# Designing a minibinder against an allophanate hydrolase C-terminal domain-containing protein

The target was a bacterial allophanate hydrolase C-terminal domain-containing protein, possibly just one domain of it. All structures and binding effects here were computed rather than measured, and may be mistaken.

Target sequence: MTYQEILLAVCGAHLSGMALNHQLTGLGAELRETTTTAADYQLYALNDLAPPRPGLQRVAEGTGHAIEVEIWALSPAAFGAFVAAIPVPMAIGMNRLIDGRWVKGFVAEPIALGQAEDISRSGGWRGYCAALTHSNGEMK

Starting design: SSRAARALALFNLAGQLIEEIREDDPEAADRLMALFDEATDSLSRRNYASREEMVEFMLEQFAKVRAAIEEYRRRQ

Co-folded model of the target and the binder:
Amino acid sequence: MTYQEILLAVCGAHLSGMALNHQLTGLGAELRETTTTAADYQLYALNDLAPPRPGLQRVAEGTGHAIEVEIWALSPAAFGAFVAAIPVPMAIGMNRLIDGRWVKGFVAEPIALGQAEDISRSGGWRGYCAALTHSNGEMK
Amino acid sequence: SSRAARALALFNLAGQLIEEIREDDPEAADRLMALFDEATDSLSRRNYASREEMVEFMLEQFAKVRAAIEEYRRRQ
């Protein structure tokens, strides 16, 4: 057998401890690494979607932010099942990591970004969501 | 925007609470997660006449999931 694992970068609700992480672990995916993208990205909150999702966009080198990602390992079958379930306007493209590697990962279709809130200063979706929880005062 | 932020917070909280339940009762967590996934899927299948309608529907769906979690906890 020559099957090899496929590495996938996630930056949103699939992060460990976040609400949809079970969609990875339920397919037998394993966390390999927590890191960031290169400082070449903008992160957006796609608040017109239900539920809201992060949109990751690569921008001109040196004009972006490093965004938190996790690298998960999936079998080819798990990867196919996961990708088949990805909703509009999300897609799988390539994410450049801070150490220079290119890994398959989420990107947002450009049409979704036009009026989206730029949340790059949060450094990632986990931090953005935590800040929302504190400012609302509605957590347990 | 504060209602949309509340909807996102409730989405995240529901996932967190279900994972806390899993430590003691994996079967209950699986049932609650199925409700959570059904609620999440229903959001993408609906056409919204406005952003306000979308936010209200999100709040409704995640309130139902939260109520199921609280009912489970009440019975413990």

The starting binder had 76 residues and three helices. On helix 1, L8 lay against target P52, W125, C129 and L132, while F11 sat between target loops, meeting A13, A19, L20 and P51. Helix 2 faced target H22 through M33, F36 and D37. Binder L43, Y48, M54 and M58 gathered around target A50, and binder R6 and R51 formed salt bridges with target E138 and D48, respectively. This design was the current lead at the outset.

Trial 1. The changes were T40->I/L43->D/S44->A/R51->H. Binder T40 had grazed target P51, L43 had rested on target A50 with S44 just reaching it, and R51 had paired with target D48. The variant was a far poorer predicted binder and was dropped. It could not be placed reliably on the target. Putting a carboxylate against a nonpolar surface and removing a salt bridge could both have been costly, but the individual effects could not be separated.

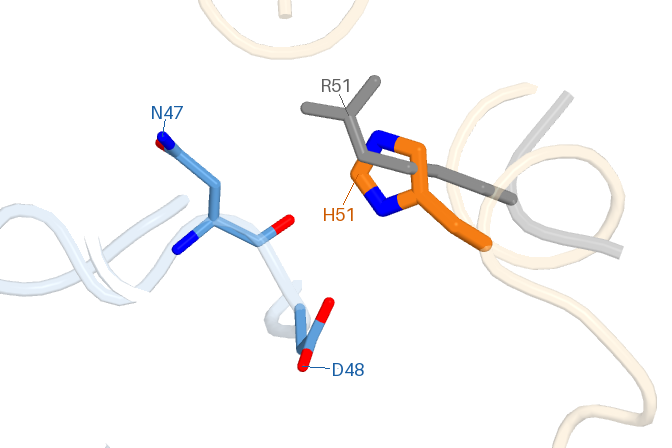
R51->H near target N47 and D48, with the old side chain in gray, the new one in orange and target residues in blue. Dashes in these pictures mark polar contacts in a single prediction; a bond that most other predictions lack is treated as absent in the text.

Trial 2. L43->Y replaced the helix 2 leucine that lay against target A50. Predicted binding was greatly reduced, and the starting design remained the current lead. Again the binder's placement was uncertain. Since this was the only change, the likely inference was that the space beside the target loop did not suit a long, rigid aromatic ring.

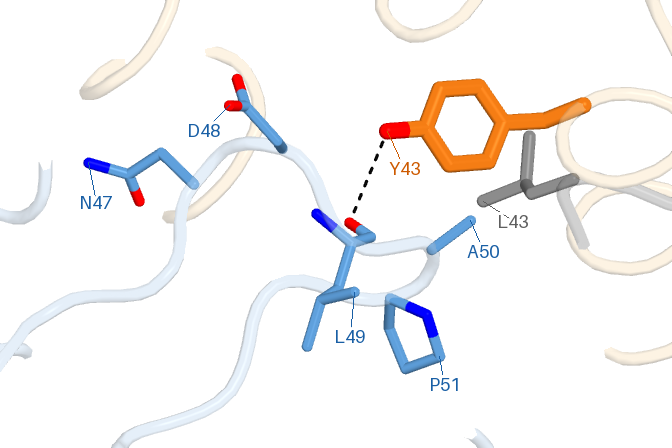
L43->Y beside target N47, D48, L49, A50 and P51.

Trial 3. L13->E put an acid on helix 1 where leucine had touched target M139. The change was predicted to be tolerated, with no clear gain, and was not kept. E13 found no lasting partner, and both the salt bridge from binder R6 to target E138 and the contact of binder Y48 with target A50 disappeared. These interactions apparently contributed little.

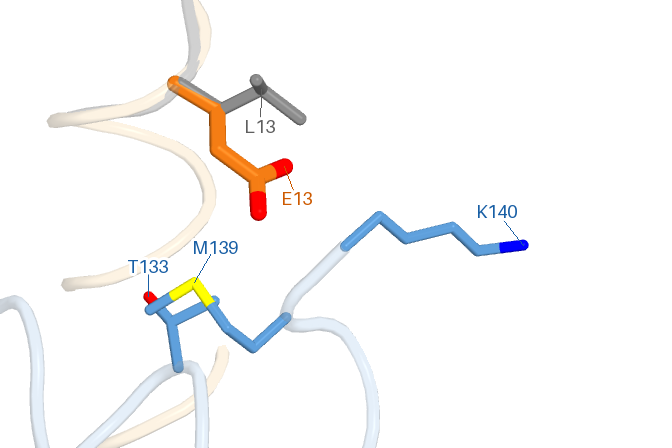
L13->E near target T133, M139 and K140.

Trial 4. A5->G/L13->E/V55->L/E60->G altered helices 1 and 3. Binder A5 had leaned on target L132 and L13 on target M139, while V55 and E60 had no consistent target contact. Predicted binding was essentially unchanged, so the current lead stayed. G5 only brushed target L132, and binder A4 picked up target N47. The contacts lost in trial 3 were lost again, and positions 55 and 60 stayed clear of the target, which probably explained the lack of effect.

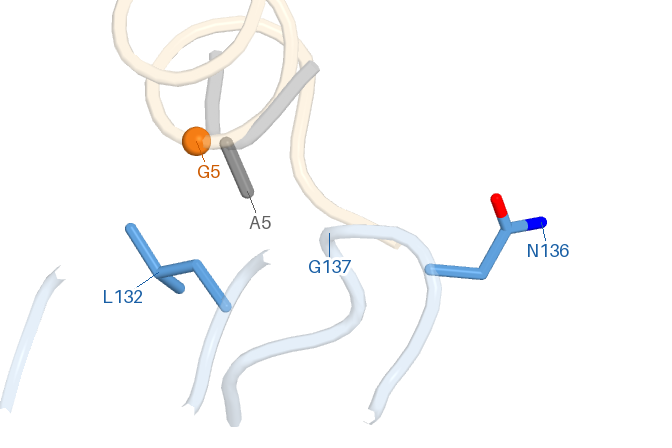
A5->G near target L132, N136 and G137.

Trial 5. F11->V/F36->Y changed two neighboring rings. Binder F11 had contacted target A13, A19, L20 and P51, and F36 had covered target A19 and H22. The variant ranked far worse and was discarded. No dependable binding arrangement emerged. Valine may have been too short to span the target loops, or the tyrosine hydroxyl may have lacked room or a partner.

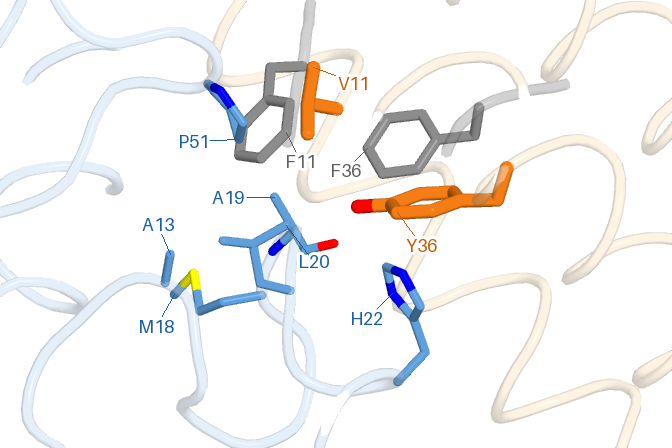
F11->V/F36->Y among target A13, M18, A19, L20, H22 and P51.

Trial 6. F11->W replaced the ring lying among target A13, A19, L20 and P51. This was a better predicted binder and became the current lead. W11 kept all those partners and also reached target R53. Binder N12 and Q16 gained hydrogen bonds to the backbone of target A19 and G17, respectively, although binder L8, L13 and M54 lost touch with target P52, M139 and L49. The broader indole probably filled the nonpolar space between the loops more fully and settled helix 1 where its amide side chains could reach the target backbone.

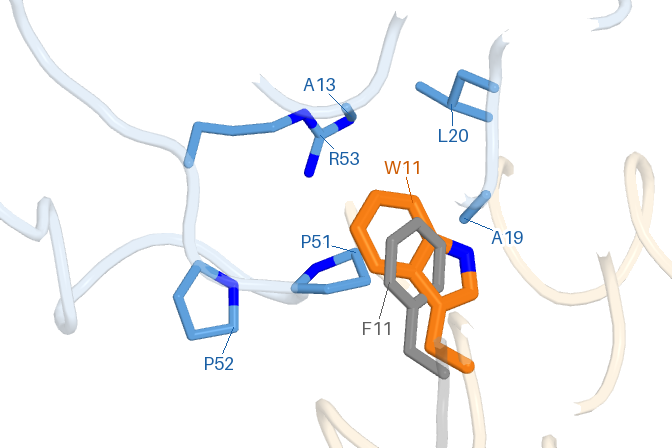
F11->W among target A13, A19, L20, P51, P52 and R53.

Trial 7. In the W11 design, S2->R/L43->V changed a serine that skimmed target N136 and a leucine that now met target A50 and P51. Predicted binding was improved, and both changes were carried forward. R2 lay more fully against target N136, and V43 retained both of leucine's partners. Binder S44 gained a hydrogen bond to the backbone of target A50, while binder N12 and R51 reached target M18 and N47, respectively. The shorter valine may have let helix 2 approach the loop more closely, though the arginine could also have supplied the gain.

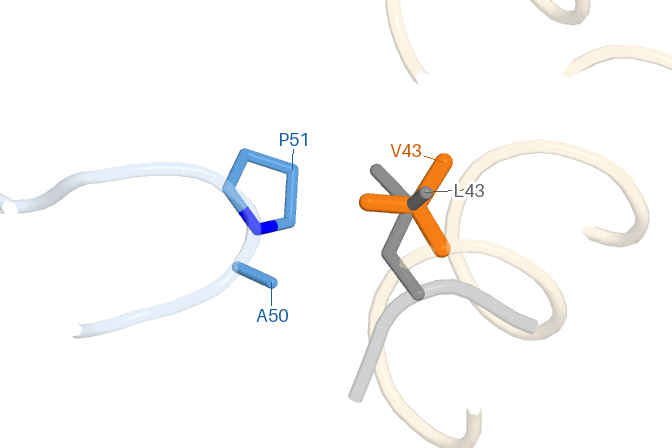
L43->V beside target A50 and P51.

Trial 8. The next set was D37->Q/V43->M/R51->H/M54->L. Binder D37 had hydrogen-bonded to target H22, V43 had touched target A50 and P51, R51 target N47, and M54 target A50 and P52. The variant scored far below the current lead and was set aside. Q37 bonded to target H22 and Q23, and M43 kept valine's partners, but H51 scarcely reached target N47 and L54 lost target P52. Shorter reach from helix 3 was one plausible cause, and the lost charge at position 37 another. An added hydrogen bond did not guarantee a better prediction.

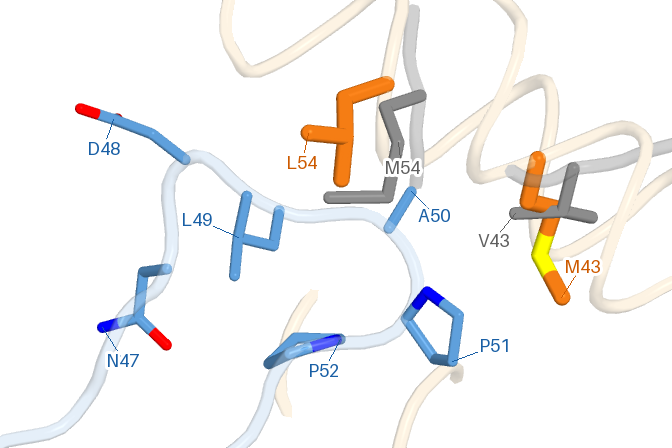
M54->L/V43->M along the target loop from N47 to P52.

Trial 9. D37->Q/Y48->F changed the aspartate bonded to target H22 and the loop tyrosine resting on target A50. The pair was predicted to be severely damaging and was not retained. F48 still met target A50, but Q37 now touched target H22 without a hydrogen bond. Binder W11 lost target A13, and binder Q16 lost its bond to target G17. A carboxylate may suit the histidine better than a neutral amide, which would also fit trial 8, but removal of the tyrosine hydroxyl could not be excluded as the cause.

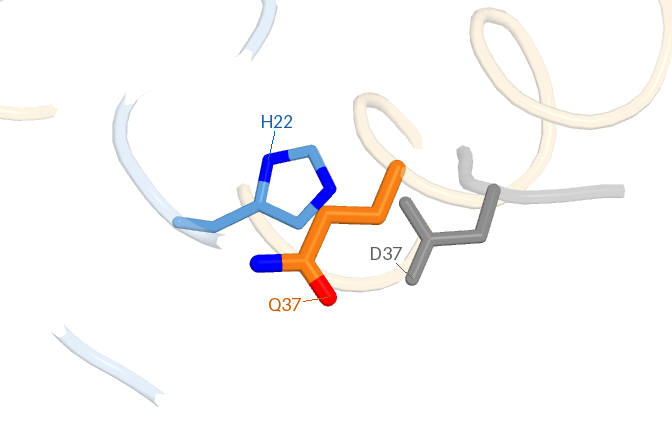
D37->Q beside target H22.

Trial 10. A4->L/A5->G/G15->A/E56->R mainly altered helix 1. Binder A4 and E56 had no regular target partner, A5 had contacted target L132 and N136, and G15 had only grazed target A19. The variant ranked better and took over as the current lead with all four changes. L4 reached target N47 and L132, and A15 rested on target A19. G5 made only light contact, R56 stayed off the target, and binder L8 exchanged target C129 for P52. The added nonpolar surface at positions 4 and 15 was the likeliest benefit, along with alanine's greater preference for helices, though no change was tested alone.

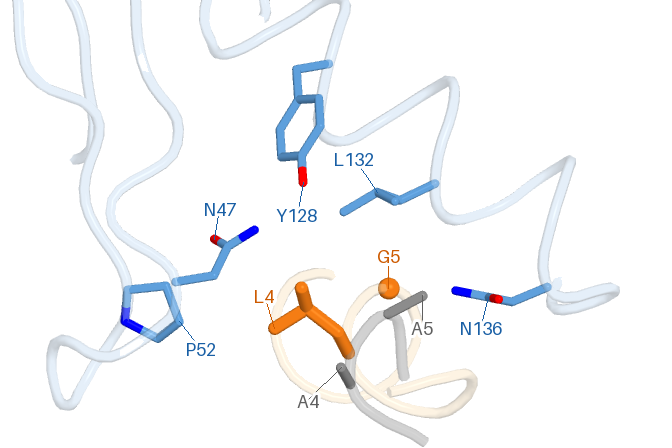
A5->G/A4->L near target N47, P52, Y128, L132 and N136.

Trial 11. L8->P replaced the helix 1 leucine that lay against target P52 and W125. Predicted binding was sharply reduced, and the leucine stayed. P8 kept those partners and added target L132, but the binder shifted: W11 lost target A13 and L20, and Q16 lost target G17. Proline cannot donate a backbone hydrogen bond, so it probably distorted the helix that positioned these residues.

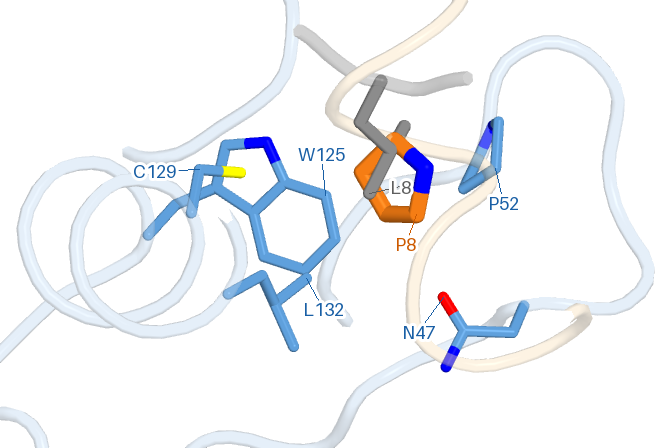
L8->P near target N47, P52, W125, C129 and L132.

Trial 12. S44->R replaced the serine that hydrogen-bonded to the backbone of target A50. The variant scored about level with the current lead and was not adopted. The bond vanished, R44 came near the like-charged target R53, and binder T40 lost target P51. These contacts did not explain the neutral result, though a flexible arginine might have eased the repulsion by reaching into solvent.

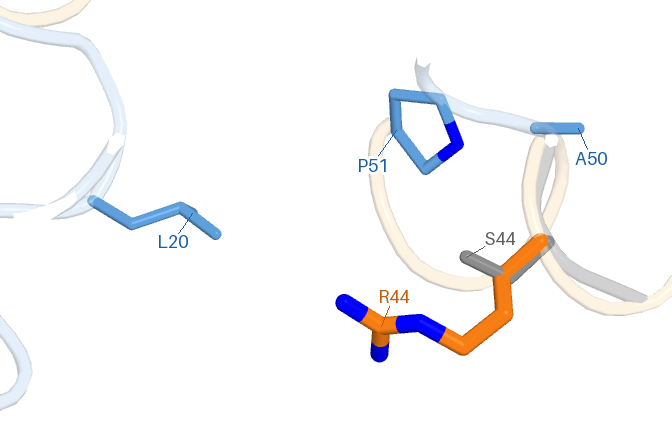
S44->R near target L20, A50 and P51.

Trial 13. W11->Q exchanged the indole contacting target A13, A19, L20 and P51 for an amide. The result was a poorer predicted binder, so tryptophan was retained. Q11 held on to target A19 alone. Binder L4 gained target P52, while binder T40 lost target P51. A narrow polar side chain seemed unable to bridge the two loops as a broad ring did.

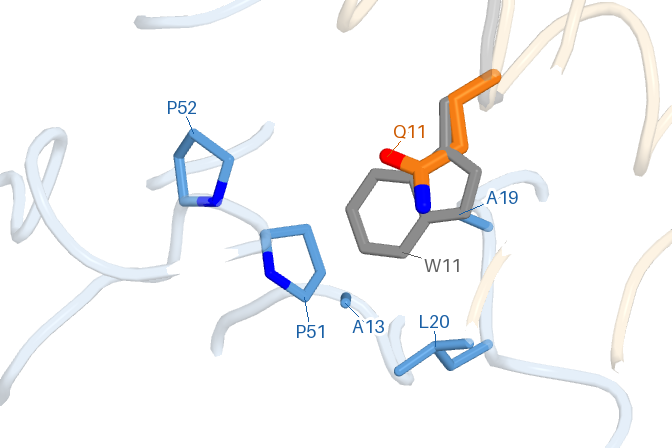
W11->Q among target A13, A19, L20, P51 and P52.

Trial 14. M58->L changed the helix 3 methionine lying over target P51 and P52. Predicted binding was about the same, and the current lead was kept. The shorter leucine touched both prolines only lightly, suggesting that a close fit here was not essential.

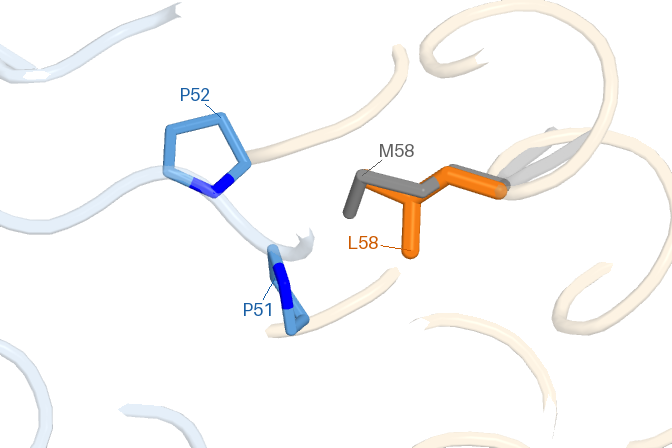
M58->L beside target P51 and P52.

Trial 15. W11->S/A15->I changed the ring among target A13, A19, L20 and P51 and the alanine against target A19. This variant ranked much worse and was dropped. S11 hardly reached target A19, and I15 lay on target G17 and M18 instead. Binder N12 and Q16 lost their bonds to the target backbone, and binder L8 lost target W125, with only scattered gains elsewhere. Emptying the ring's site was probably costly, as in trial 13, and isoleucine may also have pushed helix 1 away from the loop.

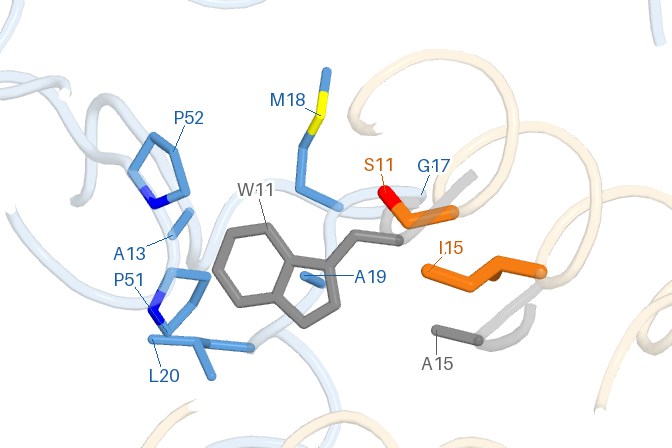
W11->S/A15->I near target A13, G17, M18, A19, L20, P51 and P52.

Trial 16. The changes were L4->V/N12->S/F36->M/V43->L. Binder L4 had met target N47 and L132, and N12 had touched target M18 and bonded to the backbone of target A19. Binder F36 had covered target A19 and H22, and V43 target A50 and P51. Together they were predicted to be highly damaging, and none was kept. V4, S12 and M36 made only glancing contacts, and L43 lost target P51. Binder S44 and R51 also lost their bonds to the backbone of target A50 and N47. The interface appeared to loosen in several places at once.

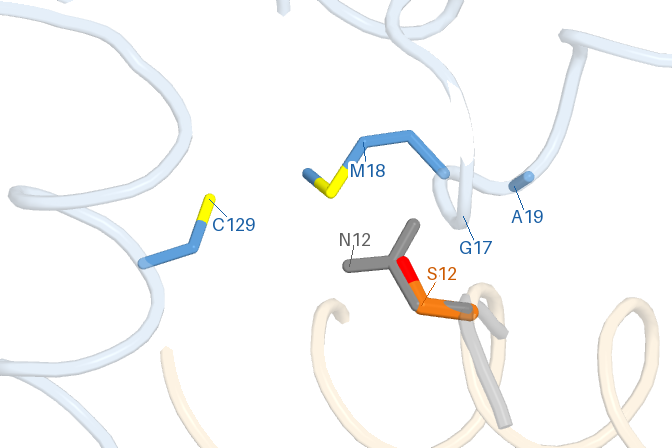
N12->S near target G17, M18, A19 and C129.

Trial 17. A15->T/Q16->L/Y48->F/M54->Y affected the contacts with both target loops. Binder A15 had touched target A19, Q16 had bonded to the backbone of target G17, Y48 had rested on target A50, and M54 on target A50 and P52. The variant scored far below the current lead and was rejected. Its position on the target was too uncertain to assign contacts. Leucine could not replace the glutamine's hydrogen bond, and the larger residues at 15 and 54 may have crowded the loops. Y48->F had also appeared in trial 9, but was never isolated.

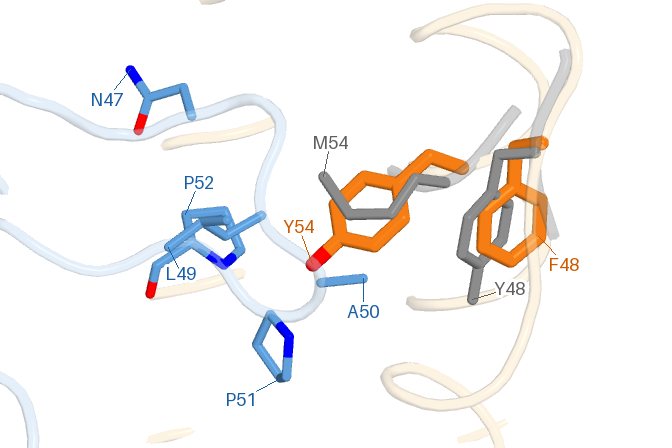
M54->Y/Y48->F, with the variant laid onto the earlier design's pose, near target N47, L49, A50, P51 and P52.

The best design overall came from trial 10 and carried S2->R/A4->L/A5->G/F11->W/G15->A/L43->V/E56->R. It was a far better predicted binder than the start, and its interface was modelled with confidence.

Final design: SRRLGRALALWNLAAQLIEEIREDDPEAADRLMALFDEATDSVSRRNYASREEMVRFMLEQFAKVRAAIEEYRRRQ

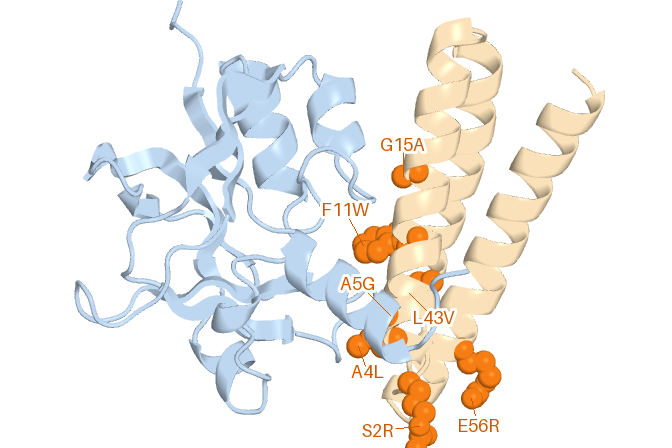
The whole final complex, with the target in pale blue, the binder in pale orange and side chains that differ from the start as orange spheres.

The predictions favored an unbroken helix 1 with a large aromatic residue at binder position 11, tryptophan being the best tried, to bridge target A13, A19, L20 and P51. Around it, they favored leucines at binder positions 4 and 8 against target L132, P52 and W125, and a small alanine at 15 against target A19. The amides of binder N12 and Q16 supplied hydrogen bonds to the backbone of target A19 and G17.

On the other helices, the favored design placed binder F36 and D37 at target H22, a compact nonpolar residue at 43 beside target A50 and P51, and binder Y48 and M54 over target A50. The long, positive binder R51 reached target N47 and D48. Support for most of these choices, including those at 4, 12, 15 and 16, came from grouped changes and was therefore less certain. Positions 13, 44 and 58 tolerated the substitutions tried. The clearest things to avoid, according to the predictions, were proline at binder position 8, tyrosine at 43, and a smaller, polar side chain at 11.